Researcher: The target is an FHA domain-containing protein from a Planctomycetota bacterium, possibly just one domain of it.

Target sequence: MSTETWILKDFFVQFGRMPKEEFLEKFDGGFLLVRFRDTPPLVVSLLRDPKFQLLIGSDEDCDLDFIGDPTLDPEHCKLVYHEGFKGWTVEDLDTSFGTHLDGDRLSAARPTLLRNRSVFKPGGGLTELQFYEAESLQARIAQSGVTRSLKRNKAPKDEGE

Starting binder, an 82-residue minibinder: HLNLDTDSPAYKRVAAEYDREYDRLSGEHDARKDAIIREGERRGEPPDARALFRAKKDFIAKLDDLNEEYFGRFVEVAKAQN

Computed backbone of the complex, before any changes:
């Protein structure tokens, strides 16, 4: 299936109680957790597909567009899947403010492999993206799902107990 | 499961070749941008936006070719290490 986007809270509600094996069968790629200003955080799926690319920038035609971030170039950075390493790279597209990966400014047009939980910030820091391997994201939302499930099971359906 | 040992002599040789080619192309790109900017200054005008955009697209295209070649070579280095 194609790349998909959710609001983080909705992703948690929909998948937080899904068994790990079922989750990993459904999602065999990676994810971005996207934070931008005061908007709700998003979850974006990354495909394990040799043709996968994800263009990020201020142009409305980008795959992820952040029109409200004036520090982004129209085409700012891109993610690409590489079958040889079975992983994704991020690459700055020779931009005015650059792209920072885990605090380090990327060289223009030089792809860097993302590691689990790596954080990259295109532009001036208003936009932040964190890469998760599917298993790592599942572990995070399952912990929250267990907490929410325990609260739901304490609902007053057993008054004498 | 392929790991890439960045301390190995094989990795370092390929990385040094990549860095030389990257530095050459990046230097040519910087010089091209500088020439466009200086021409605008000489005319009392902002840099020619079309020329800057073309220079950027040309640079990205050259690096796409370089990166494809060297990513393949890094994969081969990693295979030999495993």

Where is the site?

Modeller: It spans the target's loop residues around Leu93 and Asp94, the loop from Ser107 to Pro111, and a helical turn at Glu83, Gly84 and Phe85. The binder meets it with two helices. All structures and outcomes here are computed, not measured.

Researcher: The first round pairs p.Tyr22Thr with p.Phe71Leu. The binder's Tyr22 hydrogen-bonds to the target's Ala108 backbone, and its Phe71 rests against the target's His82, Phe85 and Thr89. What happens?

Modeller: The variant is a much poorer predicted binder than its parent, the best design so far. Thr22 makes no lasting contact, and Leu71 only grazes the target's His82, Phe85 and Pro111. Both smaller side chains probably fall short.

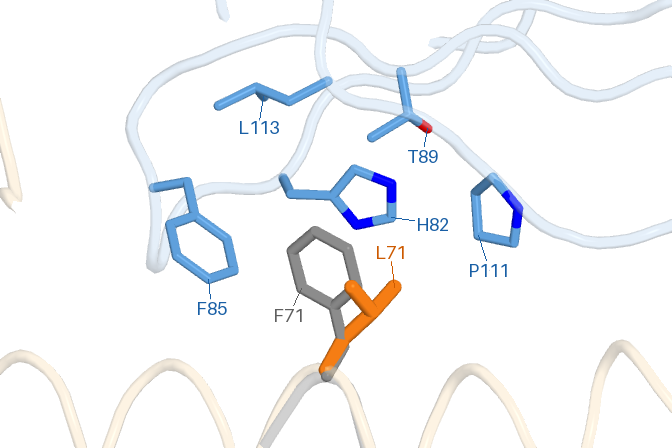
The p.Phe71Leu mutation near target His82, Phe85, Thr89 and Pro111, with the old side chain gray, the new one orange and target residues blue. Throughout, dashed lines are the polar contacts of just the one model drawn; a bond that most other predictions lack is treated as absent in the text.

Researcher: What about p.Asp19Glu, p.Tyr22Trp and p.Lys33Tyr? Besides Tyr22, these replace Asp19 and Lys33, which form salt bridges with the target's Arg110 and Asp94, respectively.

Modeller: It scores far below the parent, with no reliable binding arrangement. Tyrosine cannot replace lysine's charge, and the other larger side chains may fit badly, but their effects cannot be separated.

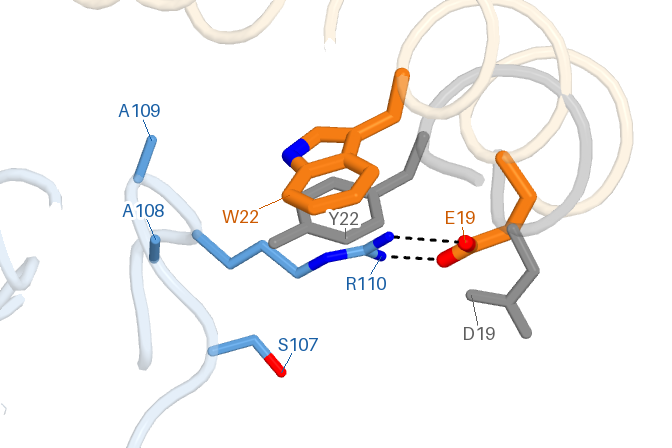
The p.Tyr22Trp and p.Asp19Glu mutations beside target Ser107 to Arg110.

Researcher: Next come p.Lys33Ile, p.Ile60Val and p.Leu63Val. Lys33 pairs with target Asp94, Ile60 touches target Leu93 and Ala109, and Leu63 also meets Ala109.

Modeller: Predicted binding is much poorer. Ile33 loses the salt bridge, Val60 keeps only Leu93, and Val63 still touches Ala109. Several neighbouring contacts go too, suggesting that the shorter side chains loosen the interface.

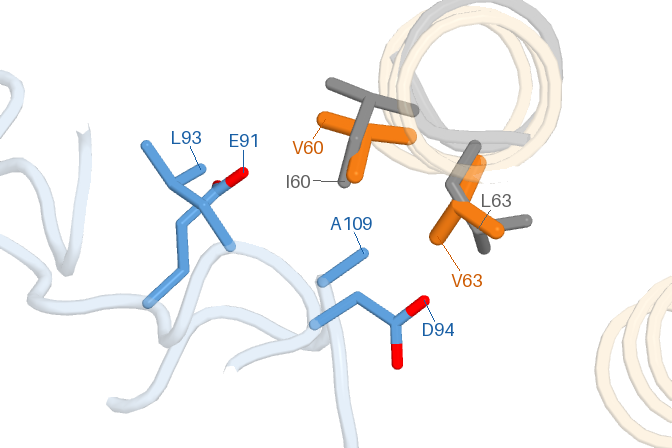
The p.Ile60Val and p.Leu63Val mutations with target Leu93, Asp94 and Ala109.

Researcher: And p.His29Glu, p.Lys33Val and p.Phe59Leu? All three original residues contact target Asp94: His29 by a hydrogen bond, Lys33 by charge, and Phe59 by packing, which extends to target Ala109.

Modeller: This scores far below the parent, and its placement is uncertain. Removing a positive charge and adding a negative one near an aspartate is plausibly unfavorable.

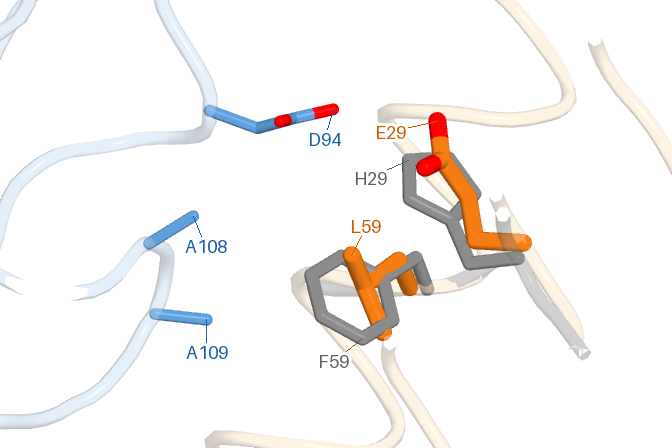
The p.Phe59Leu and p.His29Glu mutations, laid onto the parent's pose, with target Asp94, Ala108 and Ala109.

Researcher: Take p.His1Asp, p.Phe74Trp and p.Val75Leu. His1 has no stable contact, Phe74 leans on target Phe85, and Val75 covers target Gly84 and Phe85.

Modeller: The variant scores about level with the parent, which stays. Asp1 brushes target Lys86, Trp74 only skims Phe85, and Leu75 keeps valine's partners. This edge seems to tolerate some variation.

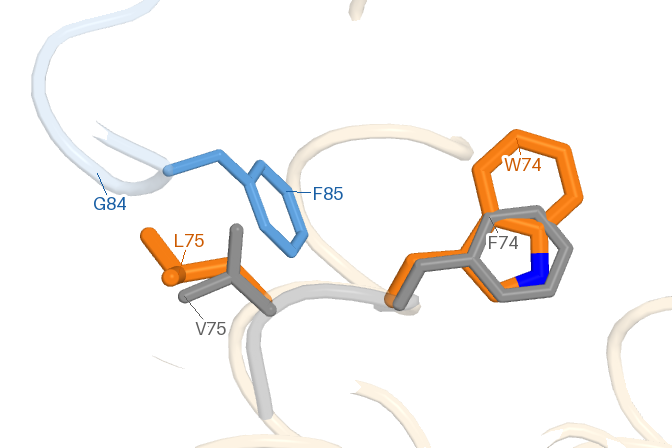
The p.Val75Leu and p.Phe74Trp mutations beside target Gly84 and Phe85.

Researcher: How do p.Tyr22Val and p.Ala78Tyr fare? Tyr22 has its hydrogen bond to target Ala108, while the binder's Ala78 lightly touches target Phe85.

Modeller: They give a much poorer predicted binder that finds no dependable position. Valine may be too short to reach the loop, or tyrosine too bulky at 78.

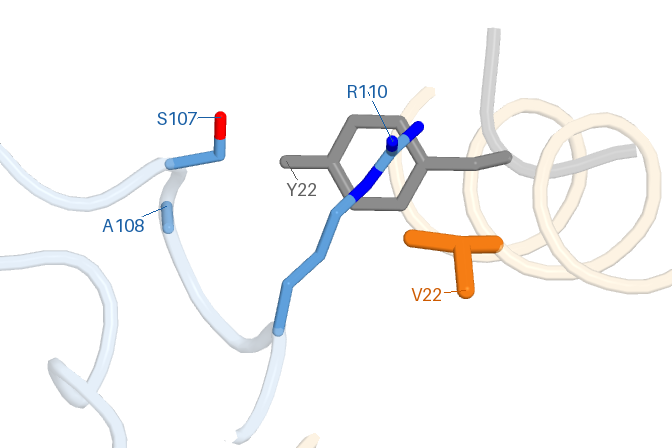
The p.Tyr22Val mutation with target Ser107, Ala108 and Arg110.

Researcher: Consider p.Phe59Met, p.Leu63Ile and p.Asn67Leu. Phe59 and Leu63 both meet target Ala109, Phe59 also Asp94. Asn67 hydrogen-bonds to Ala109's backbone and touches target Pro111.

Modeller: The result falls far below the parent, without a trustworthy pose. Leucine's side chain cannot make asparagine's hydrogen bond, which may matter, as may the altered shapes around Ala109.

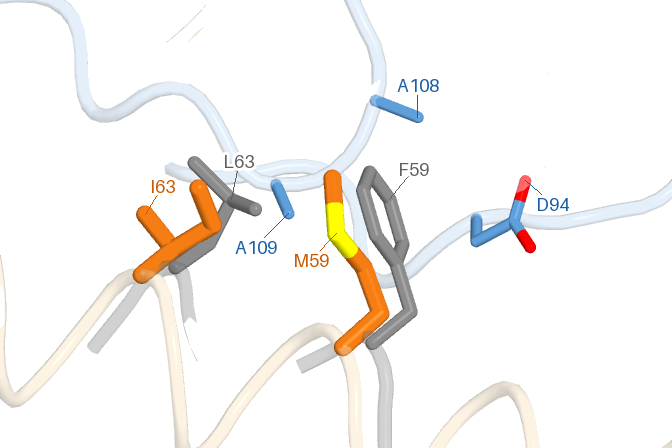
The p.Phe59Met and p.Leu63Ile mutations with target Asp94, Ala108 and Ala109.

Researcher: What of p.Leu4Ile, p.Tyr22Ile and p.Asn67Val? Leu4 grazes target Phe85, and Tyr22 and Asn67 bond to the backbone of target Ala108 and Ala109.

Modeller: This is a far poorer predicted binder, with no well-defined placement. Neither hydrogen bond can survive, and side chains that branch close to the backbone, like isoleucine and valine, may also suit the helices less well.

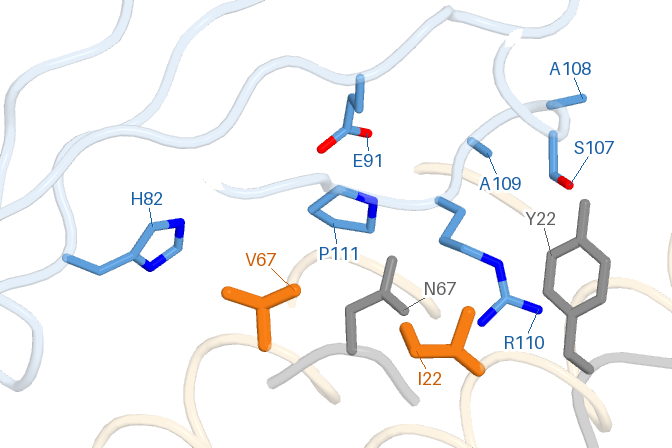
The p.Asn67Val and p.Tyr22Ile mutations with target His82, Glu91 and Ser107 to Pro111.

Researcher: Now p.Tyr22Phe, p.Leu63Met and p.Val75Leu. The old residues contact the target at Ala108, at Ala109, and at Gly84 and Phe85, respectively.

Modeller: It scores above the parent and takes its place, carrying all three mutations forward. Phe22 lies against target Ser107, Ala109 and Arg110, while Met63 and Leu75 keep their predecessors' partners. So the tyrosine hydroxyl is dispensable here. A six-membered ring may be what fits, since threonine, valine, isoleucine and tryptophan all appear in poorer variants. No single mutation can be credited, though.

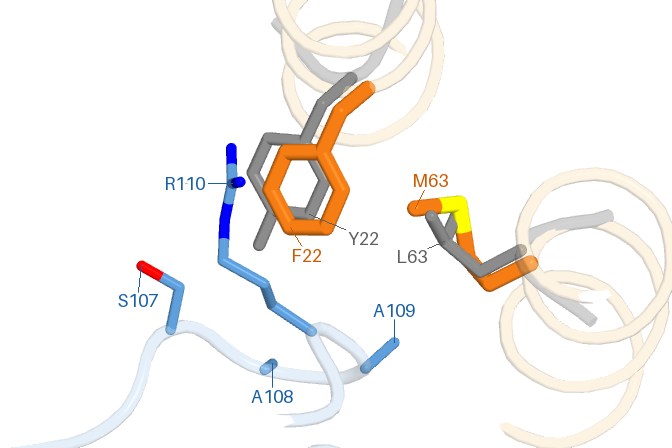
The p.Tyr22Phe and p.Leu63Met mutations beside target Ser107 to Arg110.

Researcher: Then p.Ala15Leu and p.Val77Leu, where neither original residue makes steady contact with the target?

Modeller: That is a better predicted binder, and it becomes the parent with both mutations. Leu15 just reaches target Arg110, and Leu77 stays off the interface. The binder's Lys56 trades a hydrogen bond to the target's Leu93 backbone for packing on Asp94, and Leu75 shifts from target Phe85 to Glu83. These contacts hardly explain the gain; leucine might improve the binder's own packing.

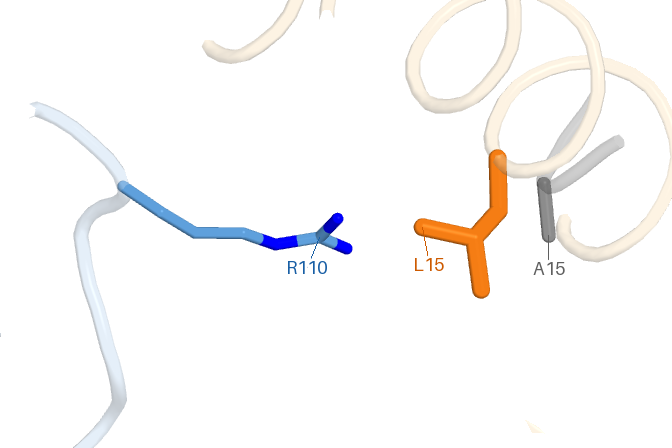
The p.Ala15Leu mutation near target Arg110.

Researcher: What follows from p.Leu2Val and p.Met63Phe? In this parent, Leu2 touches target Glu83 and hydrogen-bonds through its backbone to target Lys86, and Met63 sits on target Ala109.

Modeller: The pair scores far below the parent. Val2 meets target Phe85 instead of those partners. Phe63 still touches Ala109, but the binder's Phe22 no longer does. A rigid ring at 63 may crowd that spot, or the lost contacts at position 2 may be responsible.

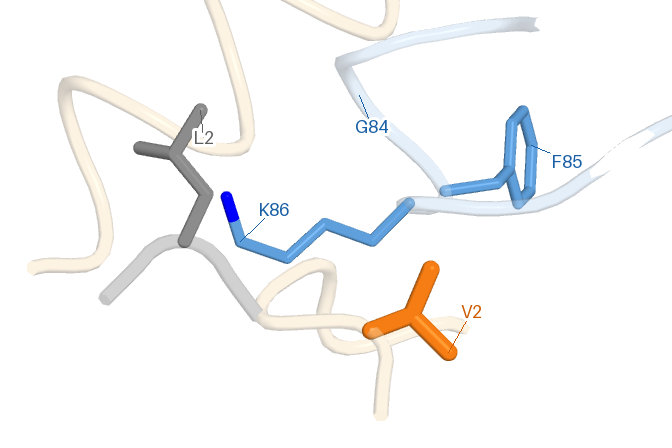
The p.Leu2Val mutation with target Gly84, Phe85 and Lys86, the parent laid onto the new pose.

Researcher: How about p.Lys33Leu with p.Lys56Glu? Lys33 bridges to target Asp94, and Lys56 bridges to target Asp73 while touching Asp94.

Modeller: The variant is a much poorer predicted binder and sits differently on the target. Neither new residue holds a contact. Both salt bridges are gone, and Glu56 would probably be repelled by the aspartates in the parent's arrangement.

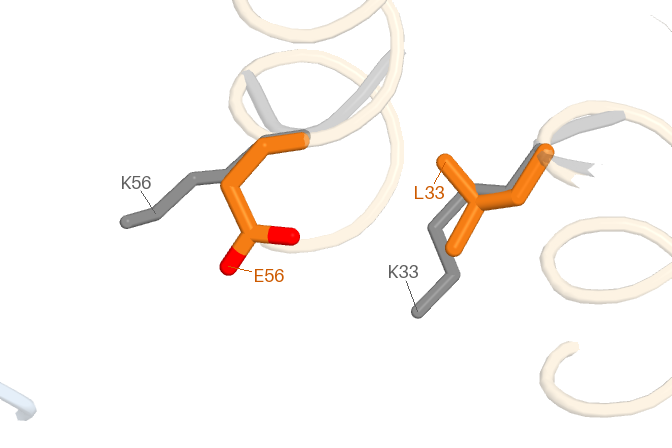
The p.Lys56Glu and p.Lys33Leu mutations, with the parent laid onto the new pose and no target residue near enough to draw.

Researcher: And p.Ile60Leu with p.Phe74Trp? Ile60 rests on target Leu93, and Phe74 on target Phe85.

Modeller: Predicted binding is essentially unchanged, so the parent stays. Both replacements keep those partners, and the binder's Phe71 picks up target Thr89. Similar hydrophobic side chains apparently do the same job.

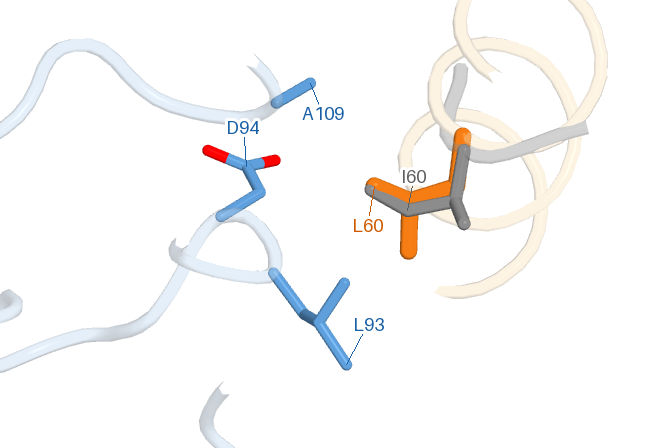
The p.Ile60Leu mutation with target Leu93, Asp94 and Ala109.

Researcher: Take p.Tyr11Phe and p.Ala78Leu. The binder's Tyr11 brushes target Phe85, and its Ala78 lies against target Gly84.

Modeller: This one scores below the parent. Phe11 has no persistent contact, Leu78 meets Phe85 instead of Gly84, and the binder's Leu75 loses target Glu83. A small residue may nestle better against glycine, consistent with the earlier tyrosine variant, though neither mutation is isolated.

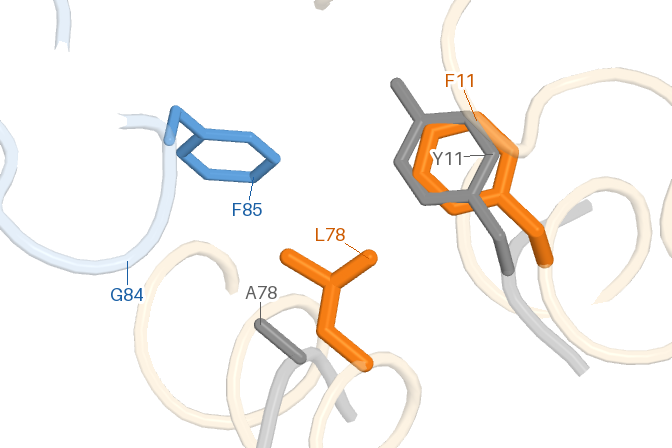
The p.Ala78Leu and p.Tyr11Phe mutations near target Gly84 and Phe85.

Researcher: What about p.Leu4Lys and p.Asp19Asn? Leu4 packs against target Phe85, and Asp19 has its salt bridge to target Arg110.

Modeller: It is a poorer predicted binder. Lys4 makes no lasting contact, Asn19 keeps only a hydrogen bond to Arg110, and the binder's Tyr18 loses touch with that arginine. Giving up hydrophobic cover and a charge pair probably costs binding.

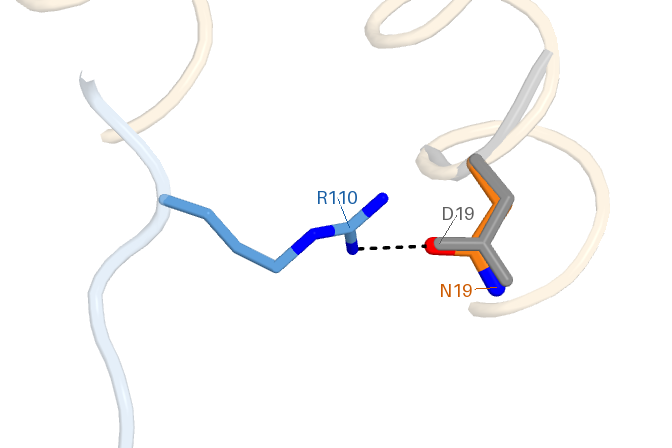
The p.Asp19Asn mutation beside target Arg110.

Researcher: Which design is best overall?

Modeller: The one carrying p.Ala15Leu, p.Tyr22Phe, p.Leu63Met, p.Val75Leu and p.Val77Leu. It is a far better predicted binder than the start, with a confidently modelled interface.

Final sequence: HLNLDTDSPAYKRVLAEYDREFDRLSGEHDARKDAIIREGERRGEPPDARALFRAKKDFIAKMDDLNEEYFGRFLELAKAQN

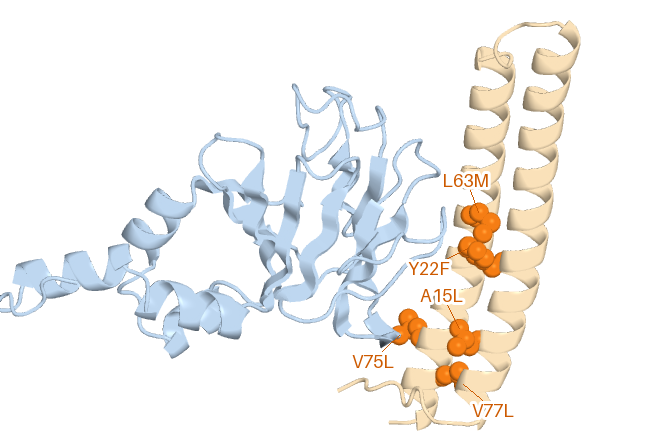
The final complex, with the target pale blue, the binder pale orange and the side chains that differ from the start as orange spheres.

Researcher: So what does this target want from a binder?

Modeller: The predictions favor complementary charges around close hydrophobic packing, although every round changes several positions together. On the binder, Lys33 and His29 should face target Asp94, Lys56 should meet Asp73, and Asp19 should meet Arg110. Asp64 also pairs with target Lys78, but is never varied.

For the target's loop around Ala109, they favor binder Phe22, Phe59 and flexible Met63, with Asn67 bonding to its backbone. Binder position 60 accepts isoleucine or leucine against target Leu93. Around target Glu83 to Phe85, they favor aromatic rings at binder positions 71 and 74, leucines at 2, 4 and 75, and a small residue at 78.

They disfavor removing or reversing the paired charges, replacing the ring at 22 with a short branched side chain or tryptophan, making 67 hydrophobic, and putting valine, isoleucine or phenylalanine at 63.